User: How can a binder grip a largely helical surface that mixes greasy leucines with both positive and negative charges? The target is a DUF2511 domain-containing protein from Cellulomonas sp. PSBB021.

Target: MFAAVAVLALTSCASESAPTDSISTNGKDLVAAKILEVWPLTVEEGLLECWPDQSVTFTVDDRIYAVNGRARGQLDEHADWADITDIALPGEGVNGSTLDLLDFVSYATNFC

Starting nanobody: EVQLVESGGGLVQAGGSLRLSCVASGITINNDEVAWYRQPPGNERDWVATIVGDIIEYADSVKGRFTVSRDNAKNTLYLQMNSLEPEDTATYYCWDFPPKIWGQGTLVTVSS

Co-folded model of the target and the binder:
Amino acid sequence: MFAAVAVLALTSCASESAPTDSISTNGKDLVAAKILEVWPLTVEEGLLECWPDQSVTFTVDDRIYAVNGRARGQLDEHADWADITDIALPGEGVNGSTLDLLDFVSYATNFC
Amino acid sequence: EVQLVESGGGLVQAGGSLRLSCVASGITINNDEVAWYRQPPGNERDWVATIVGDIIEYADSVKGRFTVSRDNAKNTLYLQMNSLEPEDTATYYCWDFPPKIWGQGTLVTVSS
Repeated sequence: MFAAVAVLALTSCASESAPTDSISTNGKDLVAAKILEVWPLTVEEGLLECWPDQSVTFTVDDRIYAVNGRARGQLDEHADWADITDIALPGEGVNGSTLDLLDFVSYATNFC
Repeated sequence: EVQLVESGGGLVQAGGSLRLSCVASGITINNDEVAWYRQPPGNERDWVATIVGDIIEYADSVKGRFTVSRDNAKNTLYLQMNSLEPEDTATYYCWDFPPKIWGQGTLVTVSS
């Protein structure tokens, strides 16, 4: 047994290998391109990443946010991940619409 | 009060089928992101399936056997589970965003 807790192969749970794709994502650019109507997050930009298990994450200043259901299902296994809904602009019938976040989630999911 | 209530769980033999329901009250889930998760006894919560917009995704372990659907007239999310295996034994939870809430869970036990 290689010092199993230190063996990189053992530390690379399937979902933590390397992203298969990534894109720098700026809200103003997505709105200008009419991909989104409104930017739904409290932060302006981040790194959208697709993982081999098709989890989708959005990273802002070293904070990793789970975007799709597959990624959200791994929050218990990733103490350093948070839910993207934690940085959604206020919704529920006020100026910031949670429906706009769902459009971002759909866009991000289709990125994979 | 806003809540999600799951029902339809029970004891079923391997190879059998069950249909779970999740009825929302105090909110409308028609255009929300909705999902099913499950927690096997003594284990972490696992993602099962998500509906967001026109996208439906399934965990690899259930794809082809489970079908998620939504009946907007009844404000209800469904999970049809076919070809059940002992590994499907878990408490099943529905989840809705917005406002990001969990149901109380319904236990499914699959015996061999």

Model: It has to cover nonpolar patches while finding partners for the charges it buries. Initially, binder E33 and K100 form salt bridges with target R72 and D86, while binder F97 lies against target T85, T98, L101 and L102. All structures and binding effects here are computed, not measured. Numbering is sequential along each chain, and CDR1 to CDR3 are the nanobody's binding loops.

User: Evaluate G to R at position 53 and I to V at position 55: better, worse or equivalent?

Model: Far better, by prediction, and both CDR2 swaps carry forward. Glycine only grazed target S106, whereas arginine rests on L102 and S106, pairs with D103 and hydrogen-bonds to the L99 backbone. Binder V55 keeps isoleucine's contacts, so arginine is the likelier contributor, though this step cannot separate them.

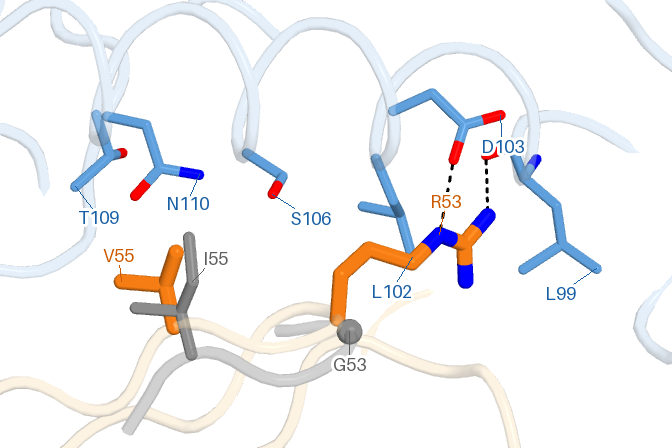
Swaps at positions 53 and 55 near target D103 and T109, with old side chains gray, new ones orange and target residues blue. These views use one predicted model apiece and draw its polar contacts as dashes; the description keeps to bonds found in a majority of the models.

User: Does E to Y at position 57, F to V at position 97 and P to T at position 98 make binding weaker or stronger?

Model: Far weaker, in the prediction. Binder E57 hydrogen-bonded to target N68 and G69, while the two CDR3 residues covered target leucines. The variant has no reliable placement, so its contacts are unknown.

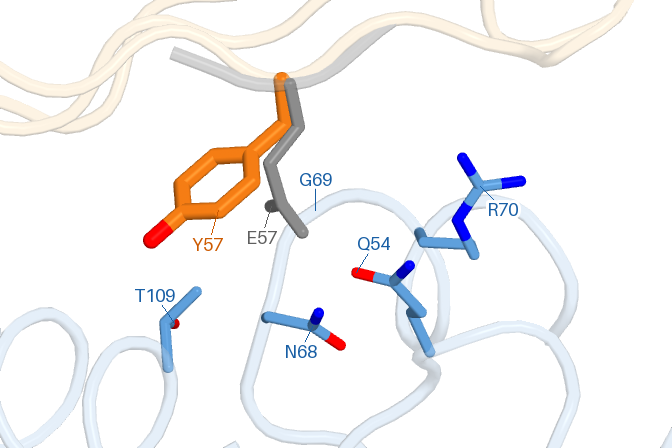
E to Y at position 57, overlaid on the earlier pose near target N68 and G69.

User: How does D to A at position 32, R to F at position 53 and D to E at position 54 compare with the best design so far?

Model: Its predicted affinity falls far short, and no dependable complex emerges. Binder D32 hardly touched the target, so losing R53's charge or disturbing D54's hydrogen bond to target S106 may matter more.

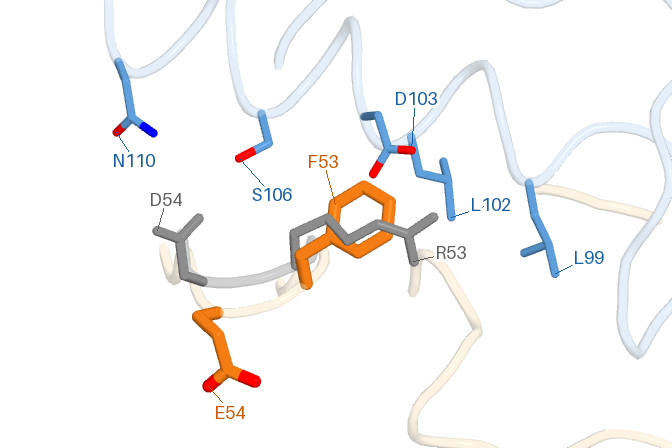
Swaps at positions 53 and 54, overlaid on the earlier pose near target D103 and S106.

User: Does D to H at position 32, F to V at position 97 and P to T at position 98 reduce binding?

Model: No, predicted binding increases, and all three are kept. The smaller V97 trades phenylalanine's contacts for target R72, and binder N31 takes over from P98 against target L99. Binder H32 and T98 only brush the surface. The same CDR3 pair fared badly earlier in different company, a contrast the contacts don't explain.

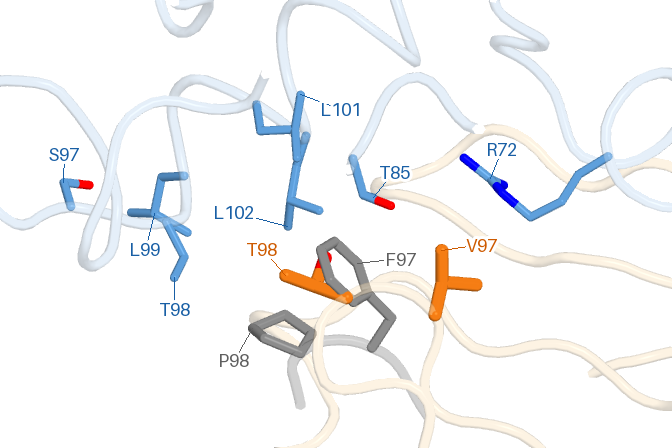
Swaps at positions 97 and 98 near target R72, T85 and L101.

User: Evaluate R to A at position 53, V to L at position 55 and V to Y at position 97.

Model: A far worse predicted binder. Binder L55 and Y97 keep their partners, but alanine loses all of arginine's contacts and W95 leaves target R72. Those losses are plausible causes.

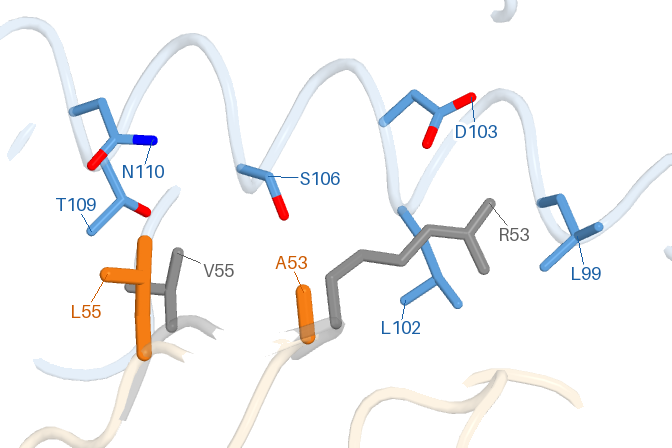
Swaps at positions 53 and 55 near target D103 and T109.

User: Is binding weaker or stronger with E to T at position 33 and Y to S at position 58?

Model: Much weaker, as modelled, with no trustworthy pose. Threonine cannot reproduce E33's salt bridge to target R72. Binder Y58 made a backbone hydrogen bond with target R70, so its ring's role is less clear.

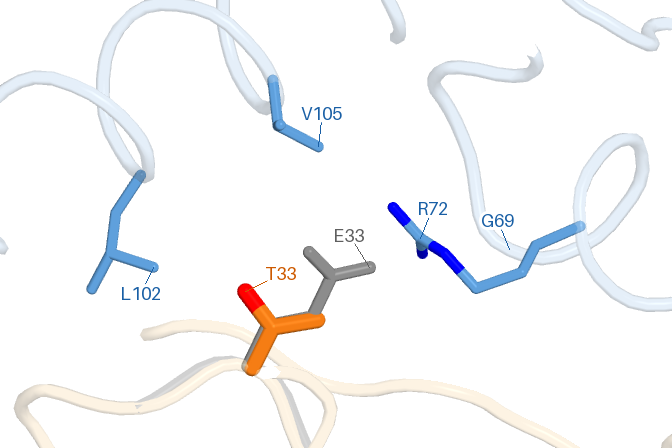
E to T at position 33, overlaid on the earlier pose near target R72.

User: How does N to L at position 31, V to A at position 55 and V to Y at position 97 compare?

Model: It falls well short in predicted affinity. In CDR1, leucine merely skims target L99, where asparagine sat snugly. Binder Y97 meets target G69 instead of R72, and binder W95 also loses R72, suggesting poorer packing.

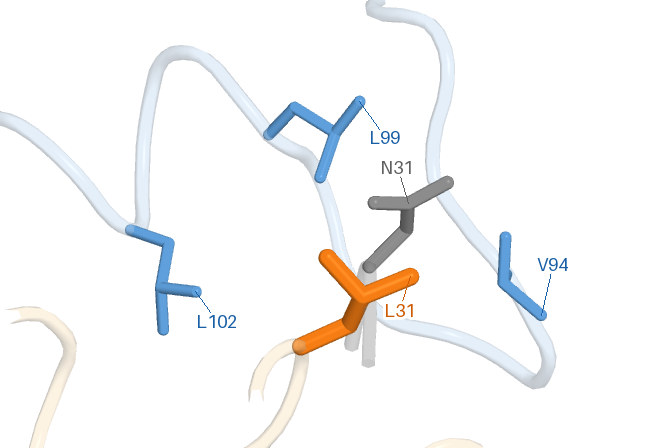
N to L at position 31 near target V94, L99 and L102.

User: Does T to I at position 50 with K to Q at position 100 reduce binding?

Model: Yes, predicted binding drops sharply, leaving the pose uncertain. Isoleucine may crowd target G69, which threonine touched, and neutral glutamine cannot keep lysine's salt bridge to target D86.

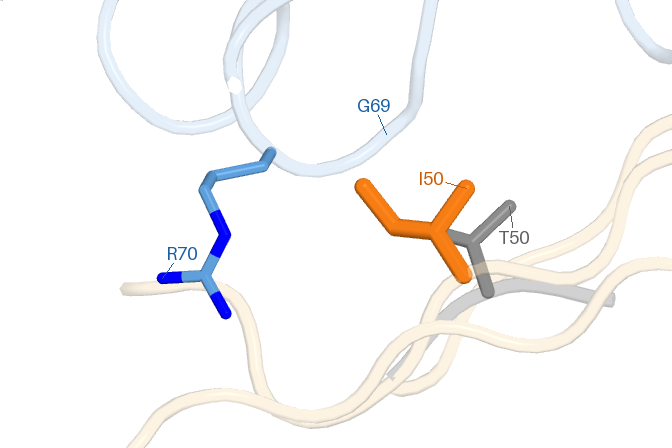
T to I at position 50, overlaid on the earlier pose near target G69 and R70.

User: Evaluate N to I at position 31 and V to T at position 97.

Model: Far worse, by computation. The old residues lay against target L99 and R72. Both swaps change polarity at similar size, but without a credible pose the cause stays open.

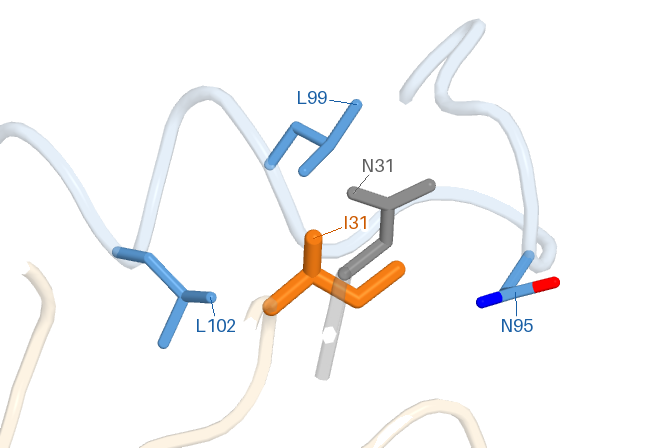
N to I at position 31 near target L99 and L102.

User: Does T to V at position 50 with R to K at position 53 bind less or more tightly?

Model: Far less tightly, the prediction says. Lysine still pairs with target D103 but loses the L99 hydrogen bond, and valine leaves target G69. The binder shifts, separating its E33 from target R72. Conserving charge is apparently not enough here.

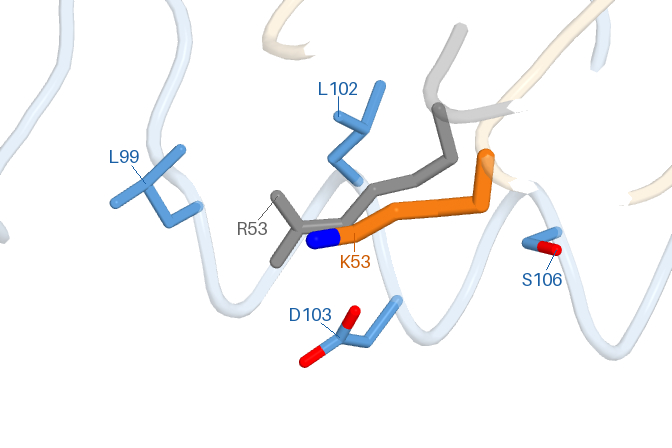
R to K at position 53 near target L99 and D103.

User: How does R to Y at position 53, E to Q at position 57 and K to T at position 100 compare?

Model: It closely matches the best design so far in predicted affinity and is not adopted. Salt bridges to target D103, D86 and R72 disappear. However, tyrosine covers target L102 and hydrogen-bonds to D103, while glutamine bonds to target Q54 and N68, which may compensate.

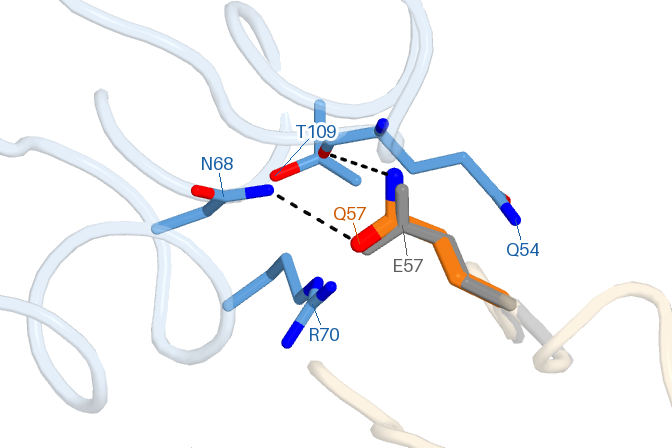
E to Q at position 57 near target Q54 and N68, with the old binder overlaid on the new pose.

User: Does R to M at position 53 with V to Q at position 97 reduce binding?

Model: Yes, greatly, in a prediction that yields no settled complex. Methionine offers length without a polar partner for target D103, and glutamine may fit poorly where valine met target R72.

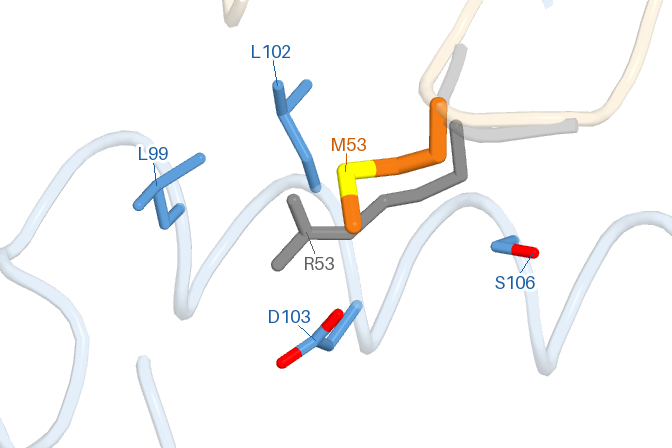
R to M at position 53 near target L102 and D103.

User: Evaluate N to L at position 31, V to I at position 55 and V to F at position 97.

Model: A worse predicted binder. All three keep their partners, yet binder R53 loses target S106 and binder W95 loses target R72. Added bulk may displace neighbours.

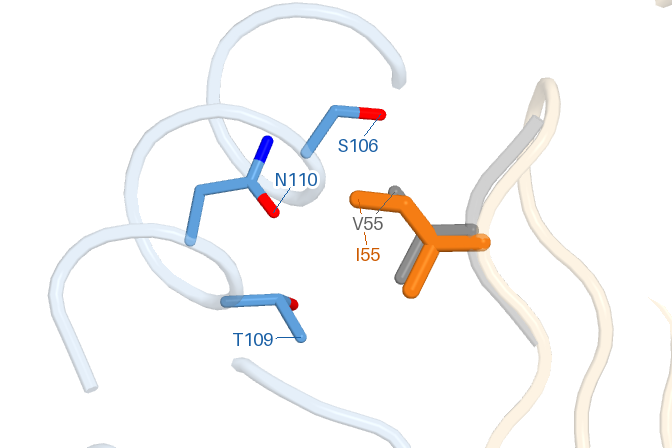
V to I at position 55 near target S106 and T109.

User: Is binding weaker or stronger with R to A at position 53, E to L at position 57 and K to P at position 100?

Model: Weaker, as computed, and the pose moves. Salt bridges to target D103, D86 and R72 vanish. Leucine touches target Q54 and T109, but its side chain cannot hydrogen-bond, so the polar losses probably go uncompensated.

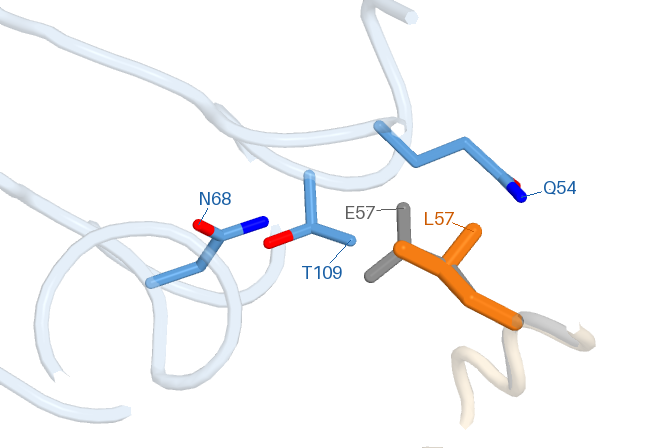
E to L at position 57 near target Q54 and T109, with the old binder overlaid on the new pose.

User: How does V to M at position 34 with E to Y at position 57 compare?

Model: It is predicted to outperform the best design so far, and replaces it. Tyrosine preserves glutamate's hydrogen bonds to target N68 and G69, and adds packing and a backbone bond at R70. The binder shifts, its E33 leaving target R72 for N68 and G69. Neither residue at position 34 holds a target contact, though methionine could act indirectly.

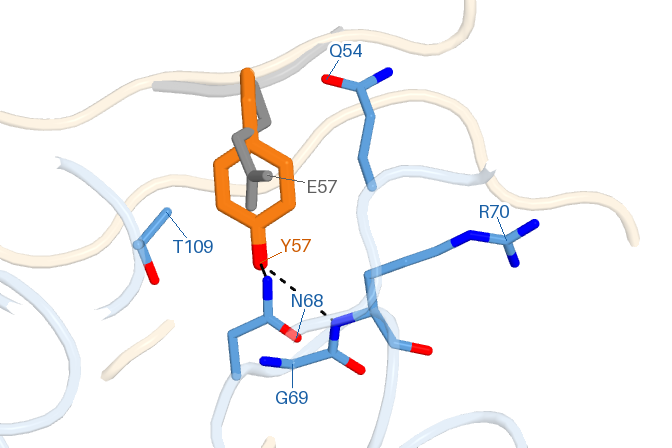
E to Y at position 57 near target N68 and R70, with the old binder overlaid on the new pose.

User: Does E to D at position 33 with R to T at position 53 reduce binding?

Model: Yes, expected binding falls steeply, with no reliable placement. Both side chains shorten, so aspartate may miss target N68 and G69, while threonine cannot form the salt bridge to target D103.

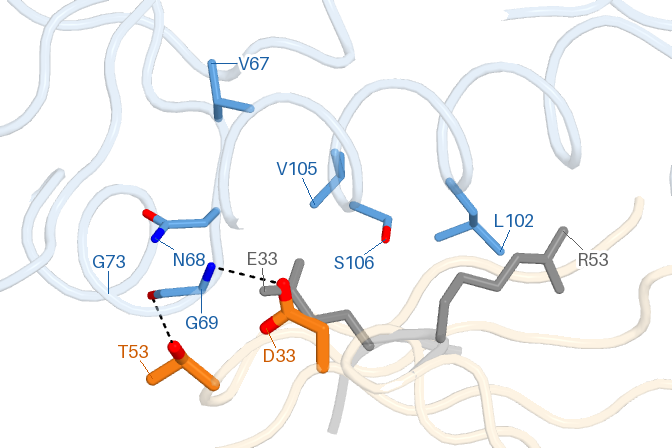
Swaps at positions 33 and 53 near target N68, G69 and L102.

User: Evaluate R to N at position 53 and V to T at position 97.

Model: Far worse in prediction, and the pose is unresolved. Asparagine lacks arginine's reach and charge for target D103, and threonine's hydroxyl may be unwelcome where valine met target G69 and R72.

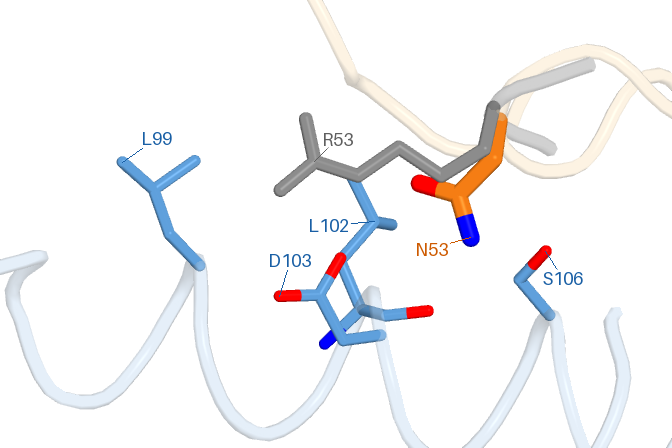
R to N at position 53, overlaid on the earlier pose near target D103 and S106.

User: Which design is best overall?

Model: The one carrying H32, M34, R53, V55, Y57, V97 and T98. It is predicted to bind far better than the start, with a confidently modelled interface.

Final design: EVQLVESGGGLVQAGGSLRLSCVASGITINNHEMAWYRQPPGNERDWVATIVRDVIYYADSVKGRFTVSRDNAKNTLYLQMNSLEPEDTATYYCWDVTPKIWGQGTLVTVSS

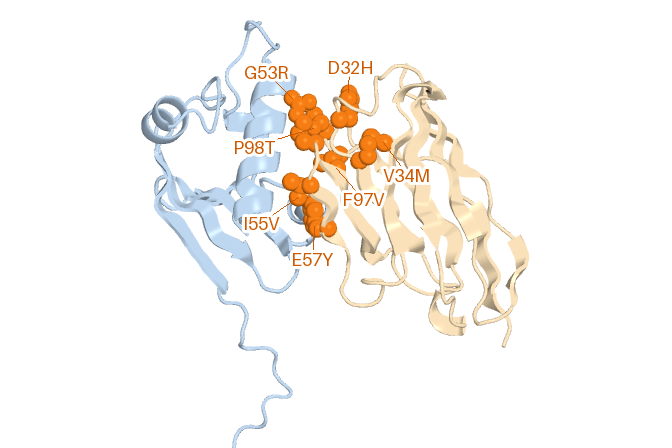
The final complex, with the target pale blue, the binder pale orange and changed side chains as orange spheres.

User: What does this target want from a binder?

Model: The predictions favor an interface centred on CDR2. Position 53 suits a large side chain that covers target L102 and bonds to D103: arginine, or possibly tyrosine. Position 57 suits tyrosine, which combines packing and hydrogen bonding along target N68 to R70. Compact valines fit at 55, against target T109, and at 97, against target G69 and R72. Binder E33 supplies a hydrogen bond to target G69, and binder K100 a salt bridge, now to target D83.

The predictions disfavor variants with short or purely nonpolar residues at 53, and those replacing V97 with something bulkier or polar. These preferences are inferred from grouped swaps, and context matters: Y57, V97 and T98 fare badly when first introduced together, yet all belong to the best design alongside H32 and M34.